Side-chain substitutions in an antibody Fv directed at a YlbF family regulator from Flexistipes

Target, the YlbF family regulator or a domain of it: MRREAFELKKEITIMEDFAEAEEIKGEIEELEKARNDFDAIYNKLSDEDKAWLNEQFFKWIELYSGNCGSGCGTCGASCG

Starting Fv: VH: EVQLVESGGGLVQPGGSLRLSCAASGFTNRRYYTHWVRQAPGKGLEWVASIRVYYGRISYADSVKGRFTISADTSKNTAYLQMNSLRAEDTAVYYCARGGHVGMAYWGQGTLVTVSS VL: DIQMTQSPSSLSASVGDRVTITCRASQSISTNLAWYQQKPGKAPKLLIYSTYFLQSGVPSRFSGSRSGTDFTLTISSLQPEDFATYYCQQYYTSTYTFGQGTKVEIK

The two are predicted to dock like this:
């Protein structure tokens, strides 16, 4: 369950960023479903799995947000 | 590693203008927002304006629309807040902050703007 | 704009107490809510983002939860350094609204 939650949270982040990039103002069914699925899974996780998820997402979001000086593969440019 | 430094605050009369700067280090100018958040003496936090250069997105609080302009110079890794037609109620400490999908993770120490006769 | 209503406006508690602060959004904001701590004369500090996730370096006694549009910050065992004002903030829309704040005083 913790890996599914992590993949959903990444997908949610990417879809939110896409909606902003395309100026989509209305509801996106796929995004709303992912948000609901994530919340349901998260509430079933143990404290240990929540901590694992927190750590994994923090690492991922640092690379995704474009601070690519230390990241590889996801930004496509130089890696430090 | 990440640092934000505000400057440009001071005392100004009502109707005056002031330009704030937010110099950042340790950032790339990719998917991050830069925000201005203000706090009047003894009051809570009030979001003022945001810019996301990557997508060309700018937003303002209703209380400052038409008077304030947020901008950025990516070559200097610096954001600006041009404040025109200042009013007494604009008196506050102005913070710049950066974030995105993780809230406002990085904050400067603030610069005081006093609008007084 | 989305209104964020915090309660209580202030509270006093003893070291070791469990403290709960609530924040209600005027409409759905999904999980796009952050909590900040601010001490007098200092800039705010991000504690929690995405409703649930602790920012790096934040002690595990802090946690976040939600039920619909009601969001909760919990301090499981209050410490003397937790004296501060706490703010919630939605980032679901591009008009990043803060709650009015909750002042926590240590007895």

The site was largely helical. The heavy chain (HC) faced an acidic stretch of the target at D17, E20 and E23, along with I61, Y64 and the loop beginning at S65. The light chain (LC) met K9, E16, the segment from R35 to Y42, and a mostly hydrophobic patch around L53, F57 and F58. Binder residues carry the prefix HC or LC, unprefixed residues belong to the target, and numbering is sequential along each chain. All structures and effects on binding described here were computed, and none was measured.

(1) The first mutant combined HC T28R/LC S50A. HC T28, in CDR-H1, had no steady contact, whereas LC S50, in CDR-L2, hydrogen-bonded to K9. For this variant, the predicted strength of binding fell below that of the starting design. The arginine only grazed G66, the alanine could not bond to K9, and LC N32 lost its hydrogen bond to E16. The polar losses probably mattered, although neither substitution was tested alone.

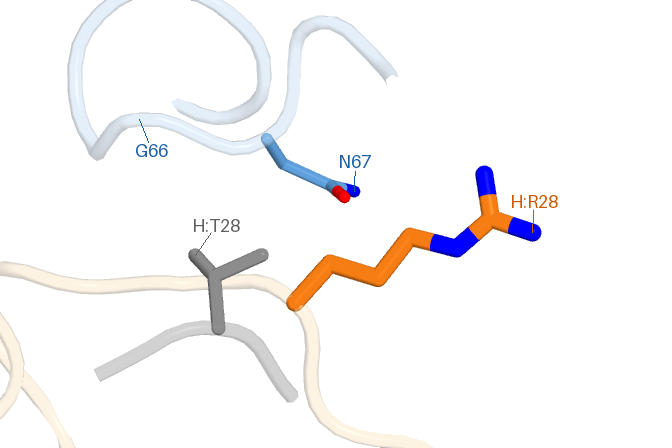
HC T28R near target G66 and N67, with the old side chain gray, the new one orange and target residues blue. Only one of the repeated predictions is pictured each time, with dashes for its possible hydrogen bonds; the description keeps to bonds found in a majority of the models.

(2) HC R31N replaced a CDR-H1 arginine that formed a salt bridge with D17, hydrogen-bonded to Y64 and lay against S65. The binder bearing it was predicted to hold the target about as well as the starting design, which was retained. The asparagine merely brushed D17 and S65. The arginine thus appeared dispensable, perhaps because HC R52 also paired with D17.

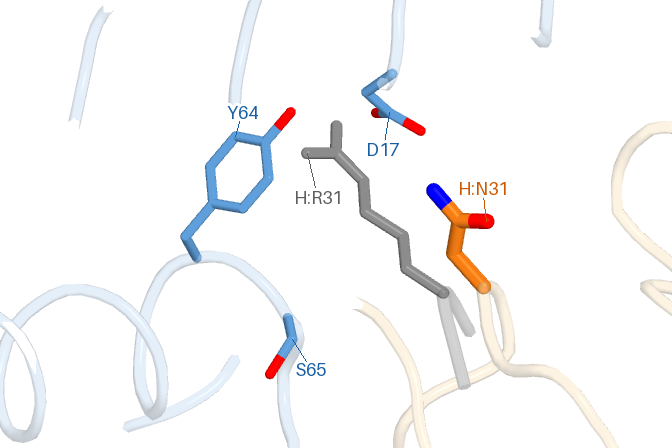
HC R31N with target D17, Y64 and S65.

(3) HC Y32K/Y106E exchanged peripheral tyrosines, one in CDR-H1 skimming S65 and N67, the other in CDR-H3 skimming E62. Predicted binding worsened. The lysine only grazed S65 and the glutamate found no steady partner, though HC N29 gained a hydrogen bond to the S65 backbone. These small changes did not explain the decline; a carboxylate near acidic E62 may have been unfavorable.

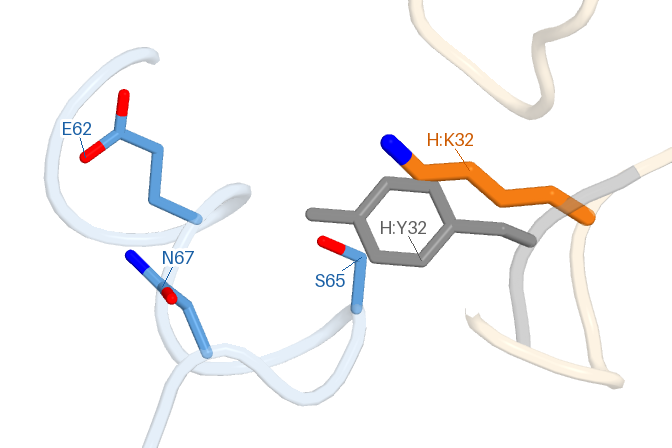
HC Y32K with target E62, S65 and N67.

(4) HC R52Y/LC Y49R removed the CDR-H2 arginine that bridged D17 and E20, together with a framework tyrosine resting on F57. The computed strength of binding dropped sharply. The complex could not be modelled reliably, so no new contacts could be assigned. Taking a cation from the acidic stretch and placing one against an aromatic patch were both plausible causes.

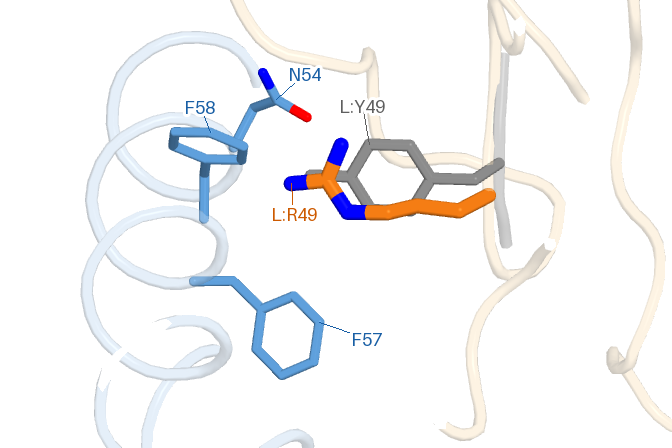
LC Y49R with target N54, F57 and F58.

(5) LC Y52F removed the hydroxyl from a CDR-L2 tyrosine that packed against F38 and Y42 and hydrogen-bonded to D39. This binder was predicted to attach less well than the starting design. The phenylalanine kept only the contact with Y42, suggesting that the hydroxyl had both engaged D39 and helped to position the ring.

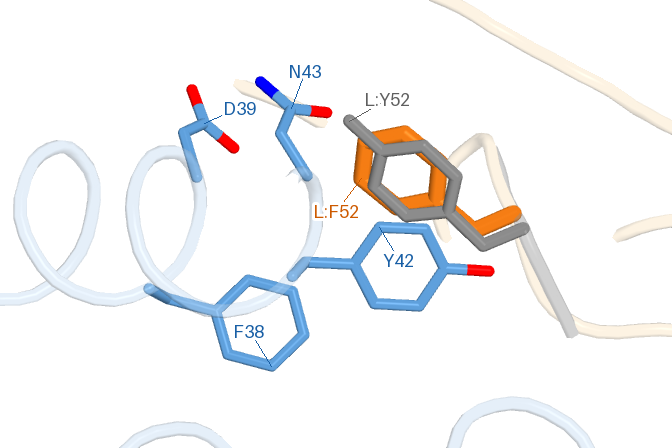
LC Y52F with target F38, D39, Y42 and N43.

(6) In HC H101W/LC Y52V, the same tyrosine was replaced along with a CDR-H3 histidine lying against T13, D17 and Y64. Modelled binding worsened. The tryptophan additionally reached E16 and I61, and CDR-H1 gained hydrogen bonds to E62 and S65. The valine packed on Y42 and bonded to it through its own backbone, but missed F38 and D39. LC N32 lost E16, and LC S56 left F58. The light-chain losses apparently outweighed the gains, though either substitution could have contributed.

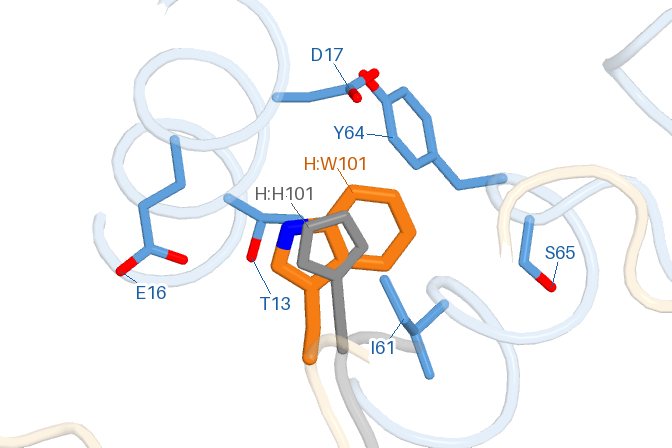
HC H101W with target T13, E16, D17, I61, Y64 and S65.

(7) LC Y92R altered a CDR-L3 tyrosine that packed against R35 and hydrogen-bonded to it. The predicted strength of binding persisted, and the starting design was kept. The arginine still lay against R35, without the hydrogen bond and with like charges close together. The position seemed tolerant, possibly because packing mattered more there than polarity.

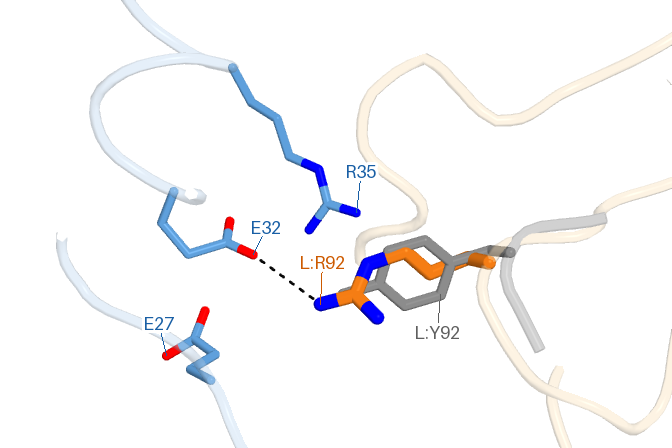
LC Y92R with target E27, E32 and R35.

(8) LC S30R lengthened a CDR-L1 residue that had only rested against R35. The resulting binder was predicted to hold the target better than the starting design, and it became the best design so far. The arginine formed salt bridges with E32 and D39 and a hydrogen bond to N36, while still packing on R35. Reaching those carboxylates probably outweighed both the repulsion from R35 and the contacts lost elsewhere, those of LC Y52 with F38 and D39 and the packing of HC R57 on E20.

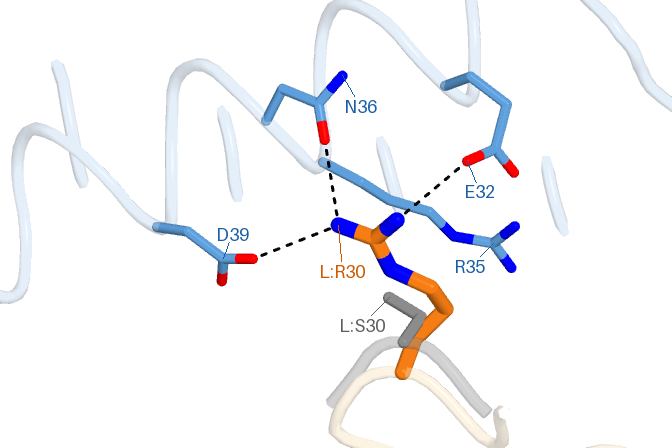
LC S30R with target E32, R35, N36 and D39.

(9) HC R52K/LC T31Y changed the arginine bridging D17 and E20 and a CDR-L1 threonine that scarcely reached K9 and D39. Predicted binding was far worse than for the best design so far. Yet the lysine kept the salt bridges, the tyrosine packed against R35, F38 and D39, and LC Y52 recovered its earlier contacts. The evident loss was the bond from LC N32 to E16. The bulky neighboring tyrosine may have disturbed it, but a need for arginine at HC 52 could not be excluded.

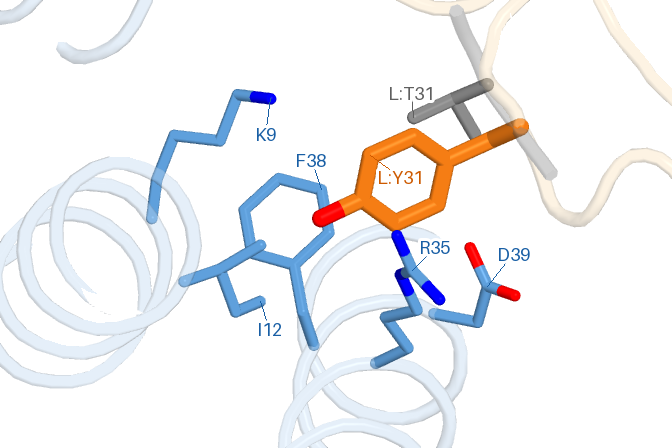
LC T31Y with target K9, I12, R35, F38 and D39.

(10) HC Y32I/Y55V replaced a CDR-H1 tyrosine that grazed S65 and a CDR-H2 tyrosine that hydrogen-bonded to D17 and packed on D17 and A21. For this variant, the computed strength of binding grew, and both substitutions were carried forward. The isoleucine only skimmed S65 and N67, and the valine A21. HC R31, however, gained packing and hydrogen bonds with Y64, while HC Y33 ceased to pack on E20. The benefit may have been indirect, with smaller side chains letting CDR-H1 settle against Y64, and could not be assigned to either substitution.

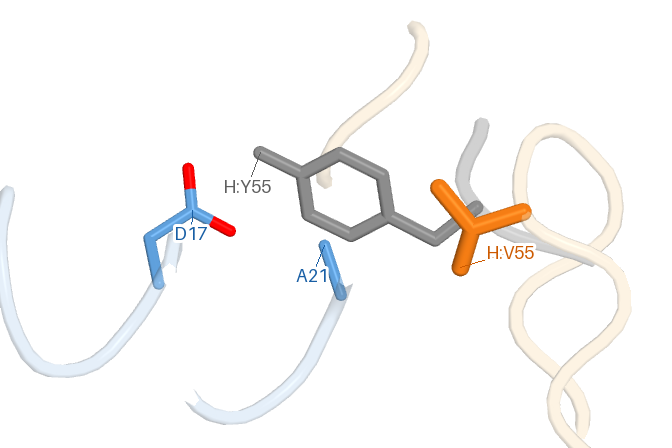
HC Y55V with target D17 and A21.

(11) HC H101L replaced the CDR-H3 histidine, which by then lay against T13, D17, I61 and Y64. This binder was expected to attach about as well as the best design so far and was not adopted. The leucine kept all but the I61 contact, and HC R57 gained a salt bridge with E20. Filling the space seemed to matter more than having an imidazole in it.

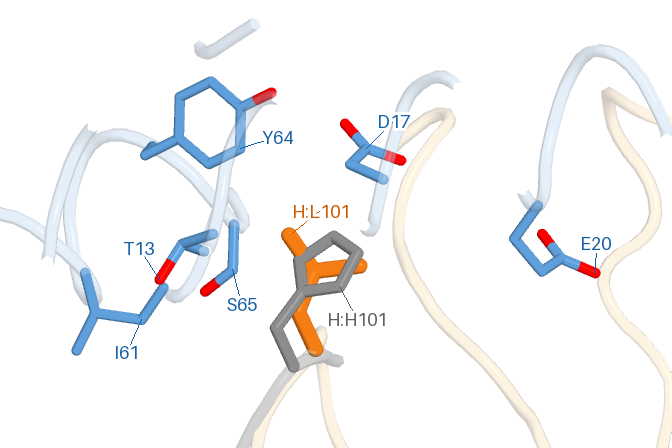
HC H101L with target T13, D17, E20, I61, Y64 and S65.

(12) HC Y33K substituted a CDR-H1 tyrosine that hydrogen-bonded to E20. Predicted binding improved, making this mutant the best design so far. The lysine packed along E20 and formed a salt bridge with it, while HC H101 gained a hydrogen bond to D17 and HC V2 came to rest on N67. A charged partner probably suited this acidic stretch better than a neutral hydroxyl.

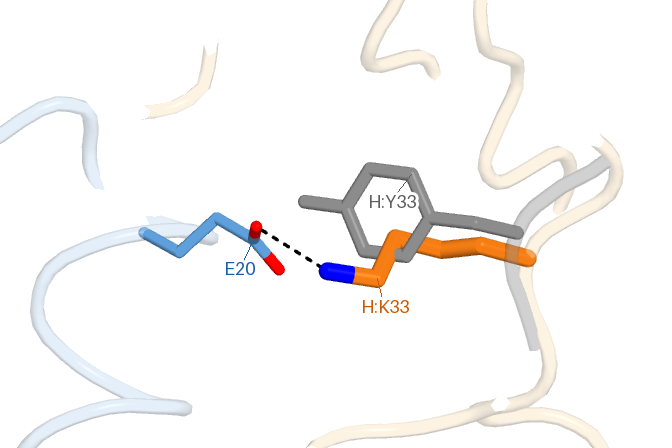
HC Y33K with target E20.

(13) HC N29Y changed a CDR-H1 asparagine that now hydrogen-bonded to the backbone of L63 and Y64 and packed on S65. The modelled strength of binding was essentially unchanged, and the asparagine was retained. The tyrosine bonded instead to E62 and N67 and lay against S65 and N67. HC V2 left N67, and HC H101 regained I61. One set of contacts appeared to have been traded for another of similar worth.

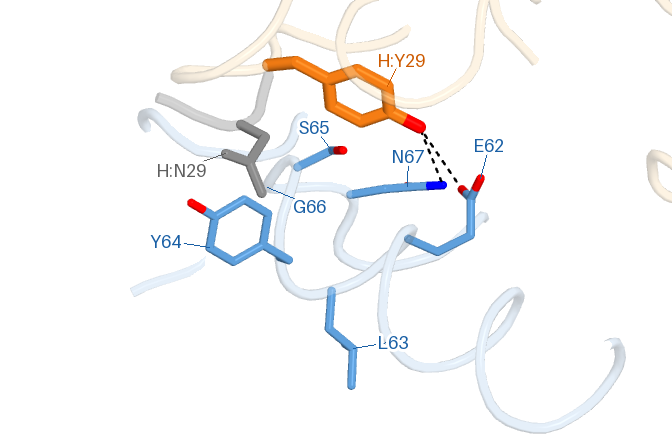
HC N29Y with target residues E62 through N67.

(14) HC N29K put lysine in place of the same backbone-bonded asparagine. This binder was predicted to hold the target about as well as the best design so far, which again stood. The lysine did no more than brush C75. Compensation was therefore not needed to explain the preceding result, and the position more likely contributed little despite its hydrogen bonds.

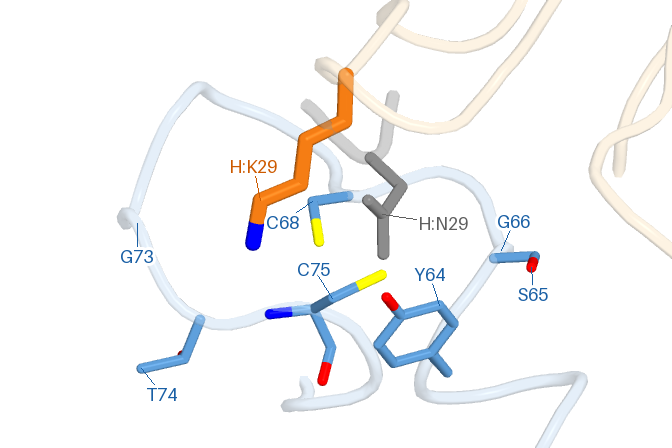
HC N29K with target Y64, S65, G66, C68 and C75.

(15) LC N32S shortened the CDR-L1 residue that hydrogen-bonded to E16. Predicted binding worsened greatly. The serine hardly reached E16; HC V2 also lost N67 and HC N29 its bond to the Y64 backbone, although LC F53 gained packing on F38. Serine was probably too short to sustain the E16 bond, which had also disappeared in the less favorable mutants 1, 6 and 9.

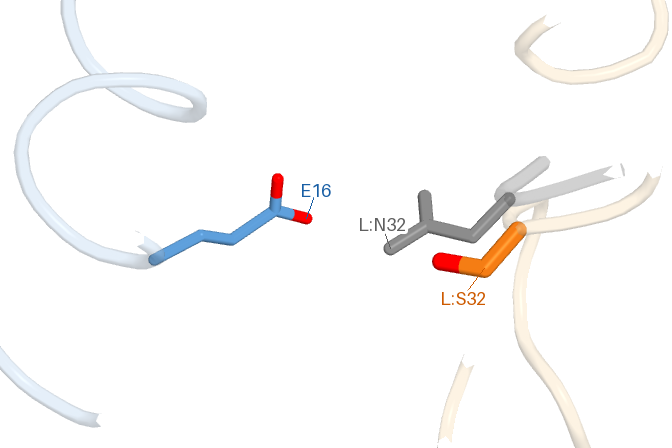
LC N32S with target E16.

(16) HC Y106F removed the hydroxyl from a CDR-H3 tyrosine that by this stage packed on N67. The predicted strength of binding persisted, and the substitution was not adopted. The phenylalanine lay against N67 as the tyrosine had, suggesting that the ring alone was sufficient.

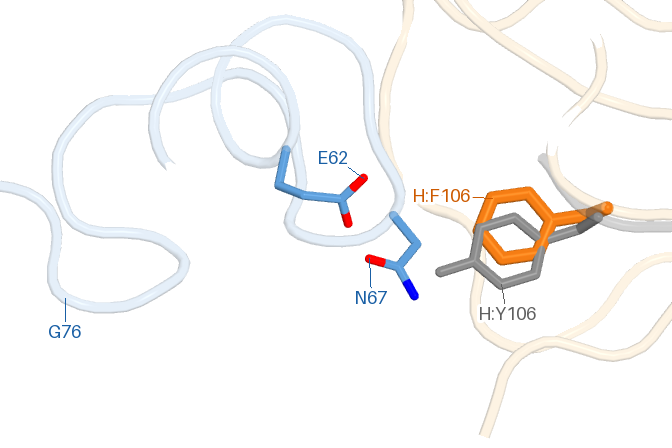
HC Y106F with target E62, N67 and G76.

The best design overall was mutant 12, which carried HC Y32I/Y33K/Y55V and LC S30R. Its interface was modelled with confidence, and it was predicted to bind far better than the starting Fv.

Final Fv: VH: EVQLVESGGGLVQPGGSLRLSCAASGFTNRRIKTHWVRQAPGKGLEWVASIRVYVGRISYADSVKGRFTISADTSKNTAYLQMNSLRAEDTAVYYCARGGHVGMAYWGQGTLVTVSS VL: DIQMTQSPSSLSASVGDRVTITCRASQSIRTNLAWYQQKPGKAPKLLIYSTYFLQSGVPSRFSGSRSGTDFTLTISSLQPEDFATYYCQQYYTSTYTFGQGTKVEIK

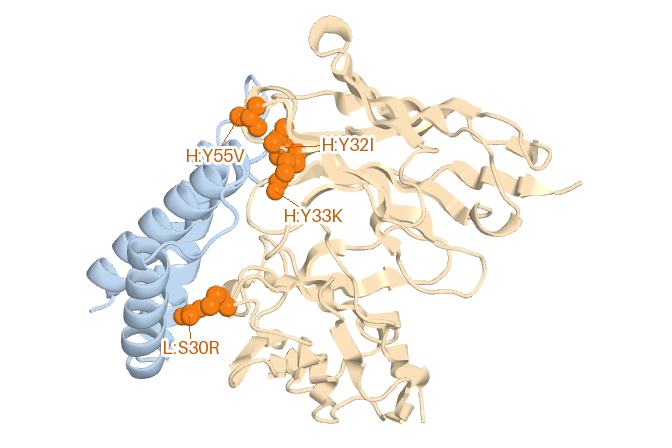
The final complex, with the target pale blue, the binder pale orange and side chains that differ from the start shown as orange spheres.

Taken together, the predictions favored long, positively charged side chains facing the target's carboxylates: lysine at HC 33 for E20 and arginine at LC 30 for E32 and D39. Arginine at HC 52, bridging D17 and E20, appeared worth keeping, although it was never changed alone. The clearest requirement was asparagine at LC 32, bonded to E16. Tyrosine was preferred at LC 52, at least before LC R30 engaged D39. The final model also retained LC S50 against K9 and the aromatic LC Y49 and LC F53 against the patch around F57.

Smaller aliphatic residues were favored as a pair at HC 32 and HC 55, while HC 29, HC 31 and LC 92 tolerated the replacements tried. Histidine or leucine served at HC 101, and tyrosine or phenylalanine at HC 106. The predictions argued chiefly against disturbing the bond to E16. More tentatively, since the evidence came from paired substitutions, they disfavored bulk at LC 31 and charge at LC 49 or HC 106. Additional contacts did not by themselves ensure better predicted binding.